A nanobody against a DUF393 domain-containing protein, step by step

The target is a DUF393 domain-containing protein from Actinomycetes, and the sequence shown may be only one domain of it.

Target sequence: MLHNLVDLVFDGQCGFCTRAAYAIKRLDRKARIRLHPAQRPGVHERFSLTEADTQEAAWAFTHDRSAAGAESINLVLDVTFGTRLFTQFYRLPGIRNLQDLAYTWVAQHRYLLRGTTPWCQSHPGDCHLGTQTAHCSL

Starting nanobody, each chain being numbered straight along its sequence: EVKLVESGGGLVQPGGSLRLSCAASGSISSLTATGWYRQTPGKQRDLVADIASDGNIYYGDSVKGRFTISRDNTKNTVYLQMNSLKPEDTAVYYCYGEGKDDPLYWGQGTQVTVSS

Structure prediction before any mutation:
Amino acid sequence: MLHNLVDLVFDGQCGFCTRAAYAIKRLDRKARIRLHPAQRPGVHERFSLTEADTQEAAWAFTHDRSAAGAESINLVLDVTFGTRLFTQFYRLPGIRNLQDLAYTWVAQHRYLLRGTTPWCQSHPGDCHLGTQTAHCSL
Amino acid sequence: EVKLVESGGGLVQPGGSLRLSCAASGSISSLTATGWYRQTPGKQRDLVADIASDGNIYYGDSVKGRFTISRDNTKNTVYLQMNSLKPEDTAVYYCYGEGKDDPLYWGQGTQVTVSS
Repeated sequence: MLHNLVDLVFDGQCGFCTRAAYAIKRLDRKARIRLHPAQRPGVHERFSLTEADTQEAAWAFTHDRSAAGAESINLVLDVTFGTRLFTQFYRLPGIRNLQDLAYTWVAQHRYLLRGTTPWCQSHPGDCHLGTQTAHCSL
Repeated sequence: EVKLVESGGGLVQPGGSLRLSCAASGSISSLTATGWYRQTPGKQRDLVADIASDGNIYYGDSVKGRFTISRDNTKNTVYLQMNSLKPEDTAVYYCYGEGKDDPLYWGQGTQVTVSS
């Protein structure tokens, strides 16, 4: 379904994660991607996620699918370009293992990677920081 | 840039109904989503409902089945019909809009009080 939206949930306190979200959004010529910082009130309830889920990986949701980590990036790209090729290539065992490994390394070191102003810092009214979920507590 | 102004709040008895309106200064159809949050004093904002540009609607679990969100692009207005109101629905209700590249646009809020 090429006219559906995809919801991307990301770590809004992470500057690298914010830069990655903006980079993906720049590919979104048809406005199919909705960005949700995990720290926005109601996001965890809306997508049935825990704080641990959003600390560990980014998540993507469509009407009928959900994906985490490297798979979520492939799902977002499929929706953005109106294809199934990215998720089909992800299913290949060599490609999946490589992408998952790279994603896990990036996710574990995301606060060391060069980023931009974190989403929650640029948009302080958009986030609630009632727990120590996303900053240096990794 | 879109400005949002809420109206329709007030005092109502439990079991009653209210209809909130959110008028936009720009074209509301240019937003990827529009919707409502509410905030009780001393608590975090709670997502009530939103309606995406593709017509997809989300309701928070506590309001599902009682509230209905709708959008009228010709009047640049988003409505929240609130039925079967309960005292726990008492809050300031904020309209919001989601731009393509920008964070949420917020209205100033309208008070809804449900009290016997």

Every structure and every effect described here was computed; nothing has been tested at the bench.

The first step was E98I, in CDR3. In the starting design, the binder's E98 formed a salt bridge with the target's R34. The substitution ranked far lower than the starting design, which therefore stayed the incumbent. The model found no placement of I98 that it could trust. A likely reason is charge: isoleucine has none, so it cannot answer the positive arginine.

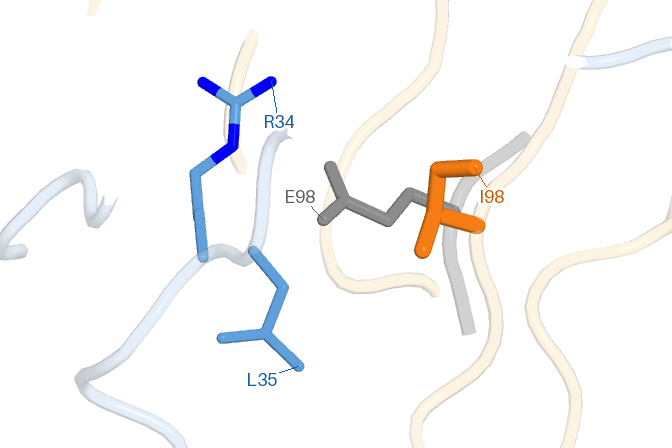
Close-up of E98I laid onto the earlier design's pose, with the old side chain in gray, the new one in orange and the target's R34 and L35 in blue. Throughout, dashed lines are the polar contacts of just the one model drawn; a bond that most other predictions lack is treated as absent in the text.

The second step was D54S, in CDR2, where the binder's D54 packed against the target's L5. The predicted effect was strongly negative, and the incumbent was kept. S54 had no reliable modelled position. Serine is smaller than aspartate and carries no charge, so it may have offered less to hold on with, though the contact with L5 alone does not account for so large a drop.

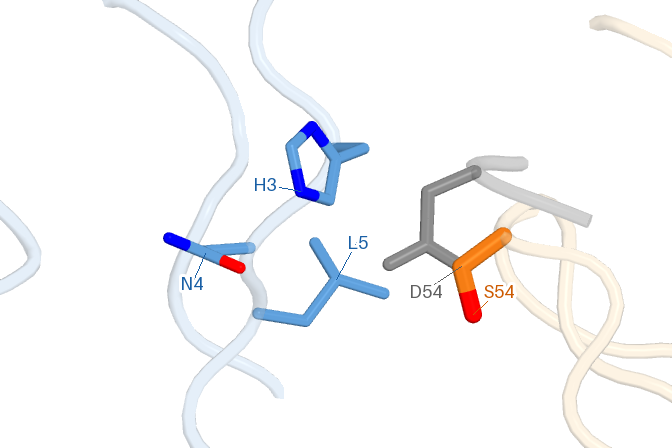
Close-up of D54S, with the target's H3, N4 and L5.

The third step joined T32S + S53D + P103G, one substitution in each CDR. The binder's T32 brushed the target's A31, S53 lightly met L5, and P103 packed against H123. Together they were computed to be highly unfavorable, and none was carried forward. No dependable contacts could be assigned to the new residues. Glycine has no side chain with which to cover H123, which may have contributed, but the three changes cannot be separated.

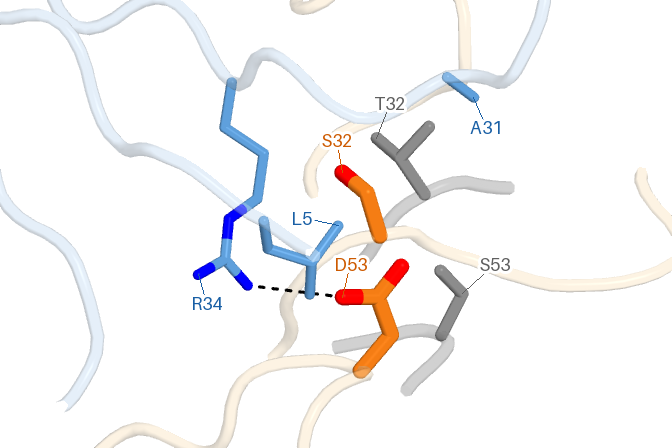
Close-up of T32S and S53D, with the target's L5, A31 and R34.

The fourth step was D50W, in CDR2. The binder's D50 made salt bridges with two target arginines, R34 and R46. With tryptophan in its place, the modelled interface deteriorated badly, and D50 remained in the incumbent. W50 could not be placed with confidence. Tryptophan is large and aromatic but has no negative charge, so the likeliest loss is the pairing with the two arginines.

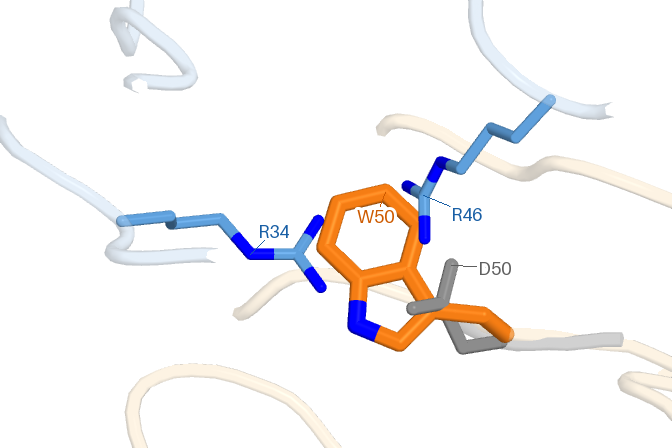
Close-up of D50W laid onto the earlier design's pose, with the target's R34 and R46.

The fifth step was L104E, in CDR3, where the binder's L104 packed against the target's R40. The substitution was expected to hurt, and by a wide margin, so the incumbent did not change. The model offered no trustworthy position for E104. An acid might have been attracted to R40, but any such gain apparently did not make up for the loss of leucine's nonpolar surface.

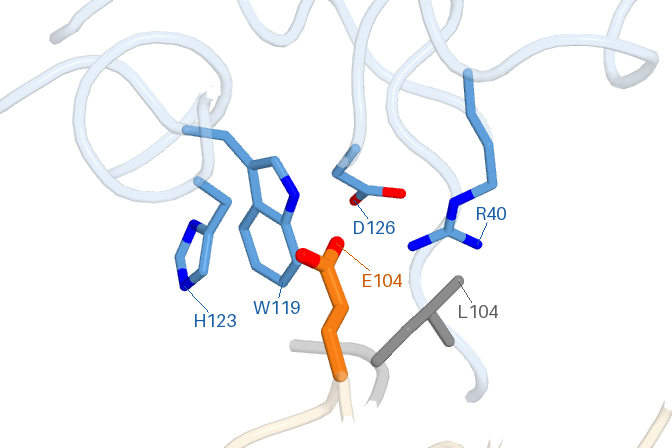
Close-up of L104E laid onto the earlier design's pose, with the target's R40, W119, H123 and D126.

The sixth step returned to the binder's D50, and its salt bridges with the target's R34 and R46, with D50T. This variant ranked far below the incumbent and was dropped. T50 had no settled place in the model. Threonine is closer to aspartate in size than tryptophan is, and it is polar, but it too is uncharged, which again points to the missing negative charge.

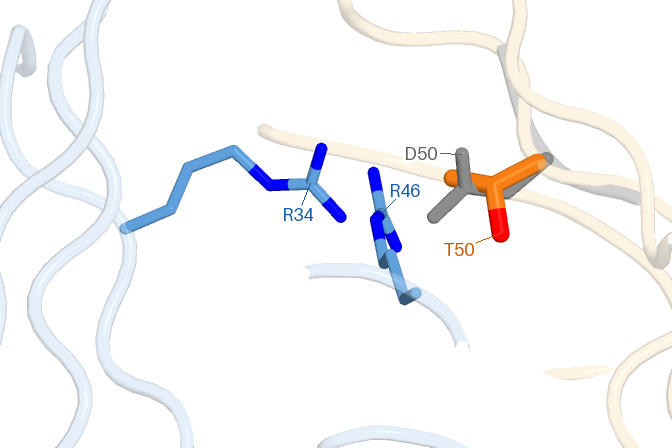
Close-up of D50T laid onto the earlier design's pose, with the target's R34 and R46.

The seventh step, D50H, replaced the same acid, still paired with the target's R34 and R46 in the incumbent. The predicted effect was negative and large, and the incumbent stood. Nothing firm could be said about where H50 would sit. Histidine is either neutral or positively charged, so it cannot supply the negative charge that two arginines would attract.

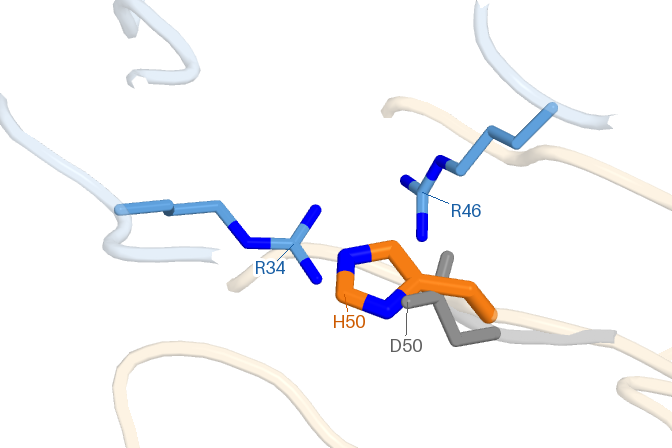
Close-up of D50H laid onto the earlier design's pose, with the target's R34 and R46.

The eighth step combined S53V + Y58E in CDR2 with L104N in CDR3. The binder's S53 grazed the target's L5, Y58 packed against R46, and L104 packed against R40. The trio was computed to be very unfavorable, and the incumbent kept all three original residues. None of the replacements could be located reliably. Asparagine is polar where leucine was greasy, which may be part of the cause, but the step does not show which substitution did the harm.

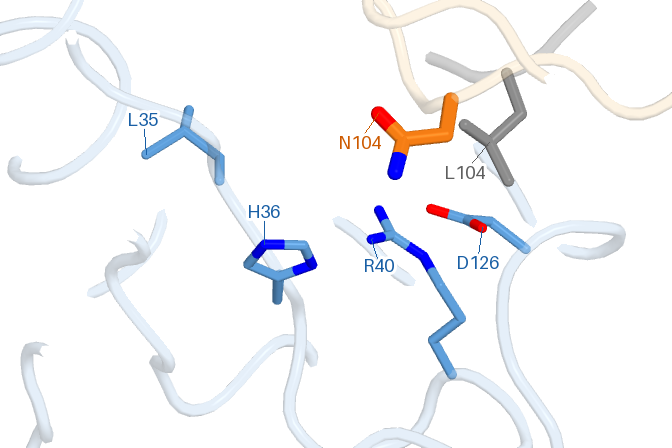
Close-up of L104N, with the target's L35, H36, R40 and D126.

The ninth step was D54T + Y58L + L104I. In the incumbent, the binder's D54 packed against the target's L5, Y58 against R46 and L104 against R40. The modelled interface again deteriorated severely, and the substitutions were set aside. The new side chains had no credible pose. Leucine lacks tyrosine's aromatic ring and threonine lacks aspartate's charge; either loss could matter, and the result does not divide the blame.

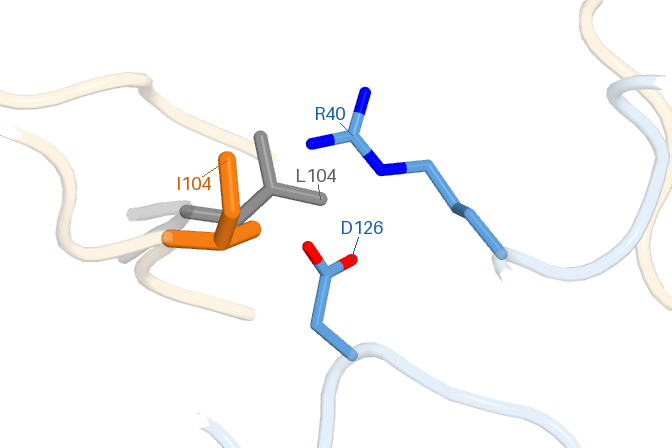
Close-up of L104I, with the target's R40 and D126.

The tenth step was D102S, in CDR3. The binder's D102 had no lasting contact with the target. This substitution ranked higher than the incumbent, so S102 was carried forward. S102 had no steady contact of its own either; the modelled pose shifted, and the binder's Y37 no longer packed against the target's R40. The contacts do not explain the predicted gain.

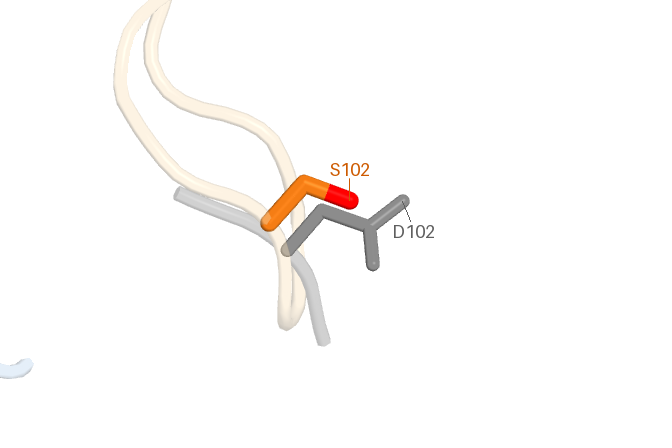
Close-up of D102S, where no target residue is close enough to be drawn.

The eleventh step, built on the design with S102, was G55K + D101G + L104W. The binder's G55, in CDR2, had no steady target contact. In CDR3, D101 lightly touched the target's K25 and W119, while L104 now packed against both R40 and D126. The combination was expected to hurt badly, and the incumbent was retained. No confident placement emerged for any of the three. Tryptophan is much bulkier than leucine and may not have fitted, but the other two changes leave that uncertain.

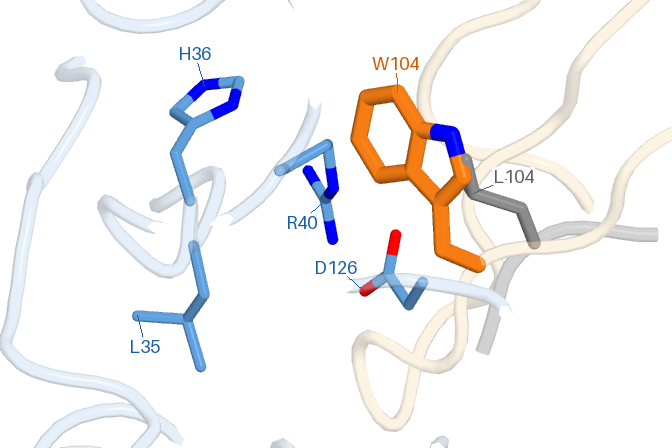
Close-up of L104W, with the target's L35, H36, R40 and D126.

The twelfth step was A52W + Y58V + L104N. The binder's A52, in CDR2, just met the target's L5 and R34; Y58 packed against R46, and L104 against R40 and D126. The group ranked far lower, and the incumbent passed to the next step unchanged. The model could not settle the new residues. Replacing small alanine with bulky tryptophan is one possible cause, though the step cannot single it out.

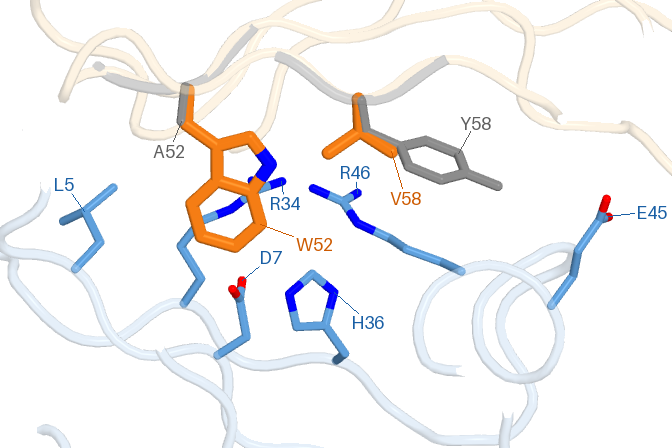
Close-up of A52W and Y58V laid onto the earlier design's pose, with the target's L5, D7, R34, H36, E45 and R46.

The thirteenth step was A33G, in CDR1, where the binder's A33 made only slight contact with the target's R34. The modelled interface improved, and G33 joined S102 in the incumbent. G33 itself still only grazed R34. The new contacts came from its neighbors in the complex: the binder's T32 now packed against the target's A31, and D50 packed against R46 in addition to its salt bridges. Glycine's smaller size may have let the surfaces settle closer.

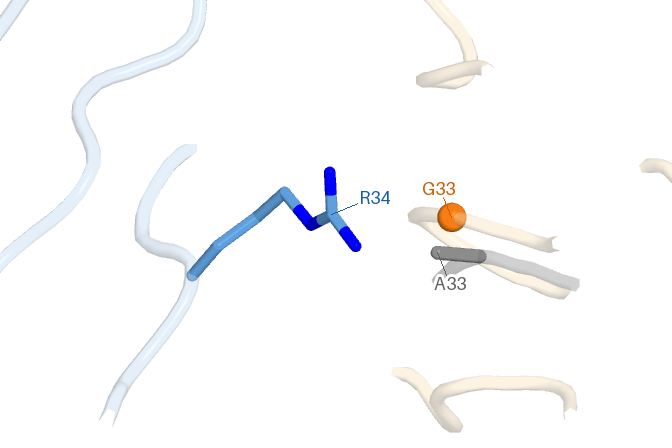
Close-up of A33G, with the target's R34.

The fourteenth step tried D50W again, now in the design with G33 and S102. The binder's D50 held salt bridges with the target's R34 and R46 and also packed against R46. The substitution was computed to be strongly unfavorable, and D50 was kept. As before, W50 had no position worth trusting. The changed background did not rescue it, which fits the view that aromatic bulk cannot stand in for negative charge here.

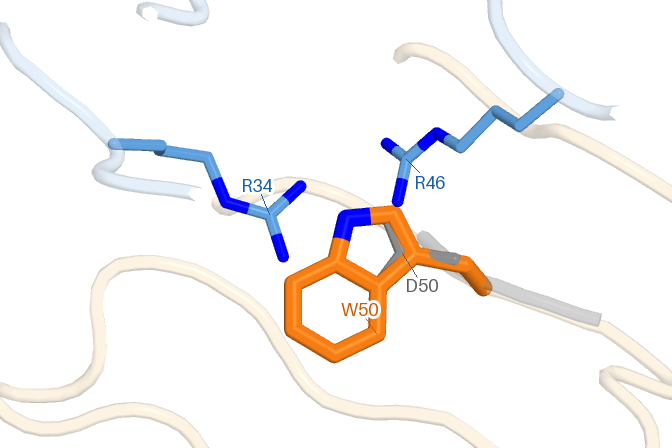
Close-up of D50W laid onto the earlier design's pose, with the target's R34 and R46.

The fifteenth step was G33P, at the CDR1 position where the incumbent's glycine lightly touched the target's R34. The predicted effect was negative, again by a large margin, and G33 stayed. P33 could not be placed dependably. Proline is both bulkier and more rigid than glycine, so it may not suit a spot where the smaller residue had been favored.

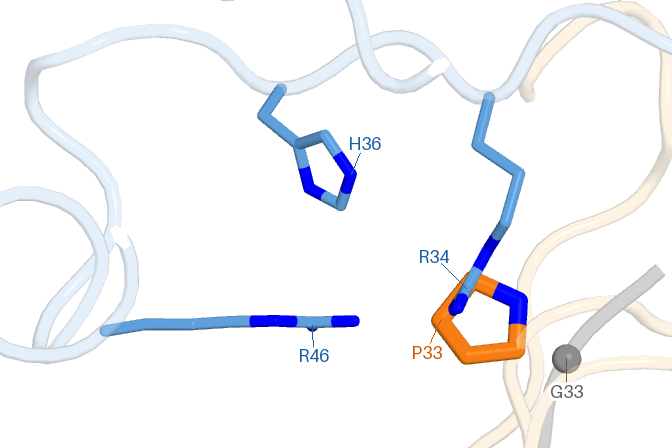
Close-up of G33P laid onto the earlier design's pose, with the target's R34, H36 and R46.

The sixteenth step was T32L + K100L + P103V. The binder's T32, in CDR1, packed against the target's A31 and R34. In CDR3, K100 made a backbone hydrogen bond to K25 and packed against A31, while P103 had no steady contact in the incumbent. Together these substitutions ranked higher, and all three were carried forward. L32 kept its contacts with A31 and R34. L100 kept the backbone hydrogen bond but no longer packed against A31, and V103 packed against W119 and H123. The binder's S102 also gained a side-chain hydrogen bond to the backbone of L35 and a backbone hydrogen bond to R40. Added nonpolar surface probably helped, but the three contributions were never isolated.

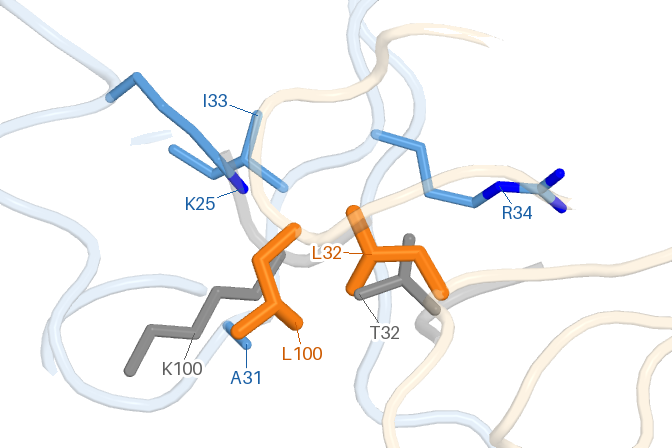
Close-up of T32L and K100L, with the target's K25, A31, I33 and R34.

The seventeenth step was L104D, in CDR3, where the binder's L104 packed against the target's R40. This variant was expected to be much worse, and the incumbent kept its leucine. D104 had no reliable pose. As with glutamate earlier, a charged side chain seems a poor replacement for leucine's nonpolar one, even next to an arginine.

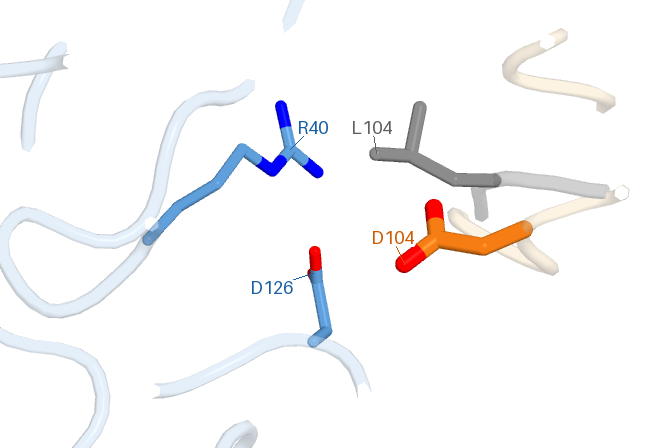
Close-up of L104D laid onto the earlier design's pose, with the target's R40 and D126.

The eighteenth step was D50Q. The binder's D50 still paired with the target's R34 and R46 and packed against R46. With glutamine, the modelled interface deteriorated sharply, and the substitution was rejected. Q50 could not be positioned with confidence. Glutamine is polar but uncharged, so polarity alone was probably not enough.

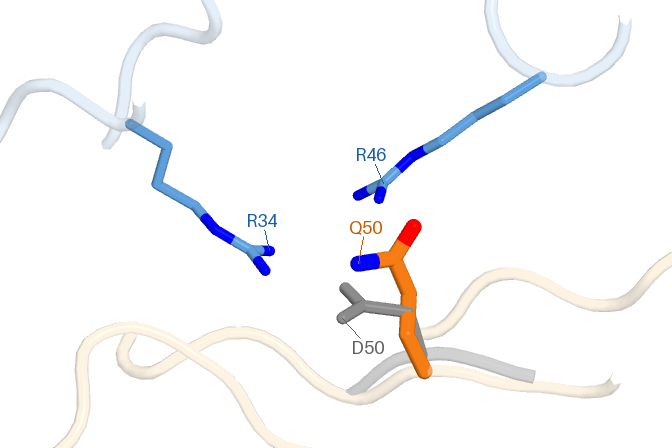
Close-up of D50Q laid onto the earlier design's pose, with the target's R34 and R46.

That was the last step. The best design overall was the incumbent from the sixteenth, carrying T32L, A33G, K100L, D102S and P103V, and it was predicted to be far better than the starting nanobody.

Final nanobody: EVKLVESGGGLVQPGGSLRLSCAASGSISSLLGTGWYRQTPGKQRDLVADIASDGNIYYGDSVKGRFTISRDNTKNTVYLQMNSLKPEDTAVYYCYGEGLDSVLYWGQGTQVTVSS

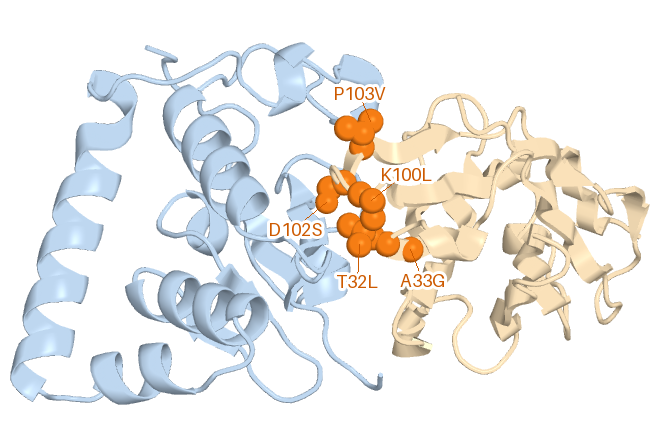
The whole final complex, with the target in pale blue, the binder in pale orange and the side chains that differ from the start as orange spheres.

What the predictions favor, above all, is negative charge facing the target's R34 and R46. At binder position 50, tryptophan, threonine, histidine and glutamine all failed in the model, so aspartate should stay. E98 also pairs with R34, and its one tested replacement, isoleucine, fared badly. Position 54 favors aspartate over serine, although the reason is less clear.

Position 104 favors leucine, against the target's R40. Both acids failed there on their own; asparagine, isoleucine and tryptophan failed only alongside other changes, so the evidence against them is weaker. The same caution applies to Y58, which packs against R46: glutamate, leucine and valine were tried there only in combinations.

Position 33 favors something very small, with glycine preferred to alanine and proline best avoided. Serine is favored over aspartate at 102, for reasons the contacts did not reveal at first. Leucine at 32 and 100 and valine at 103 were favorable as a set, facing a patch that includes A31, W119 and H123, but their separate worth is unknown.

Two features of the final model remain open questions: the binder's D46 and D61 lie close to the target's E45, where like charges would be expected to repel. Neither was varied. In short, the predictions favor keeping acids opposite the arginines, nonpolar side chains at the CDR3 edge and little bulk at position 33, and they advise against giving up the charge at position 50.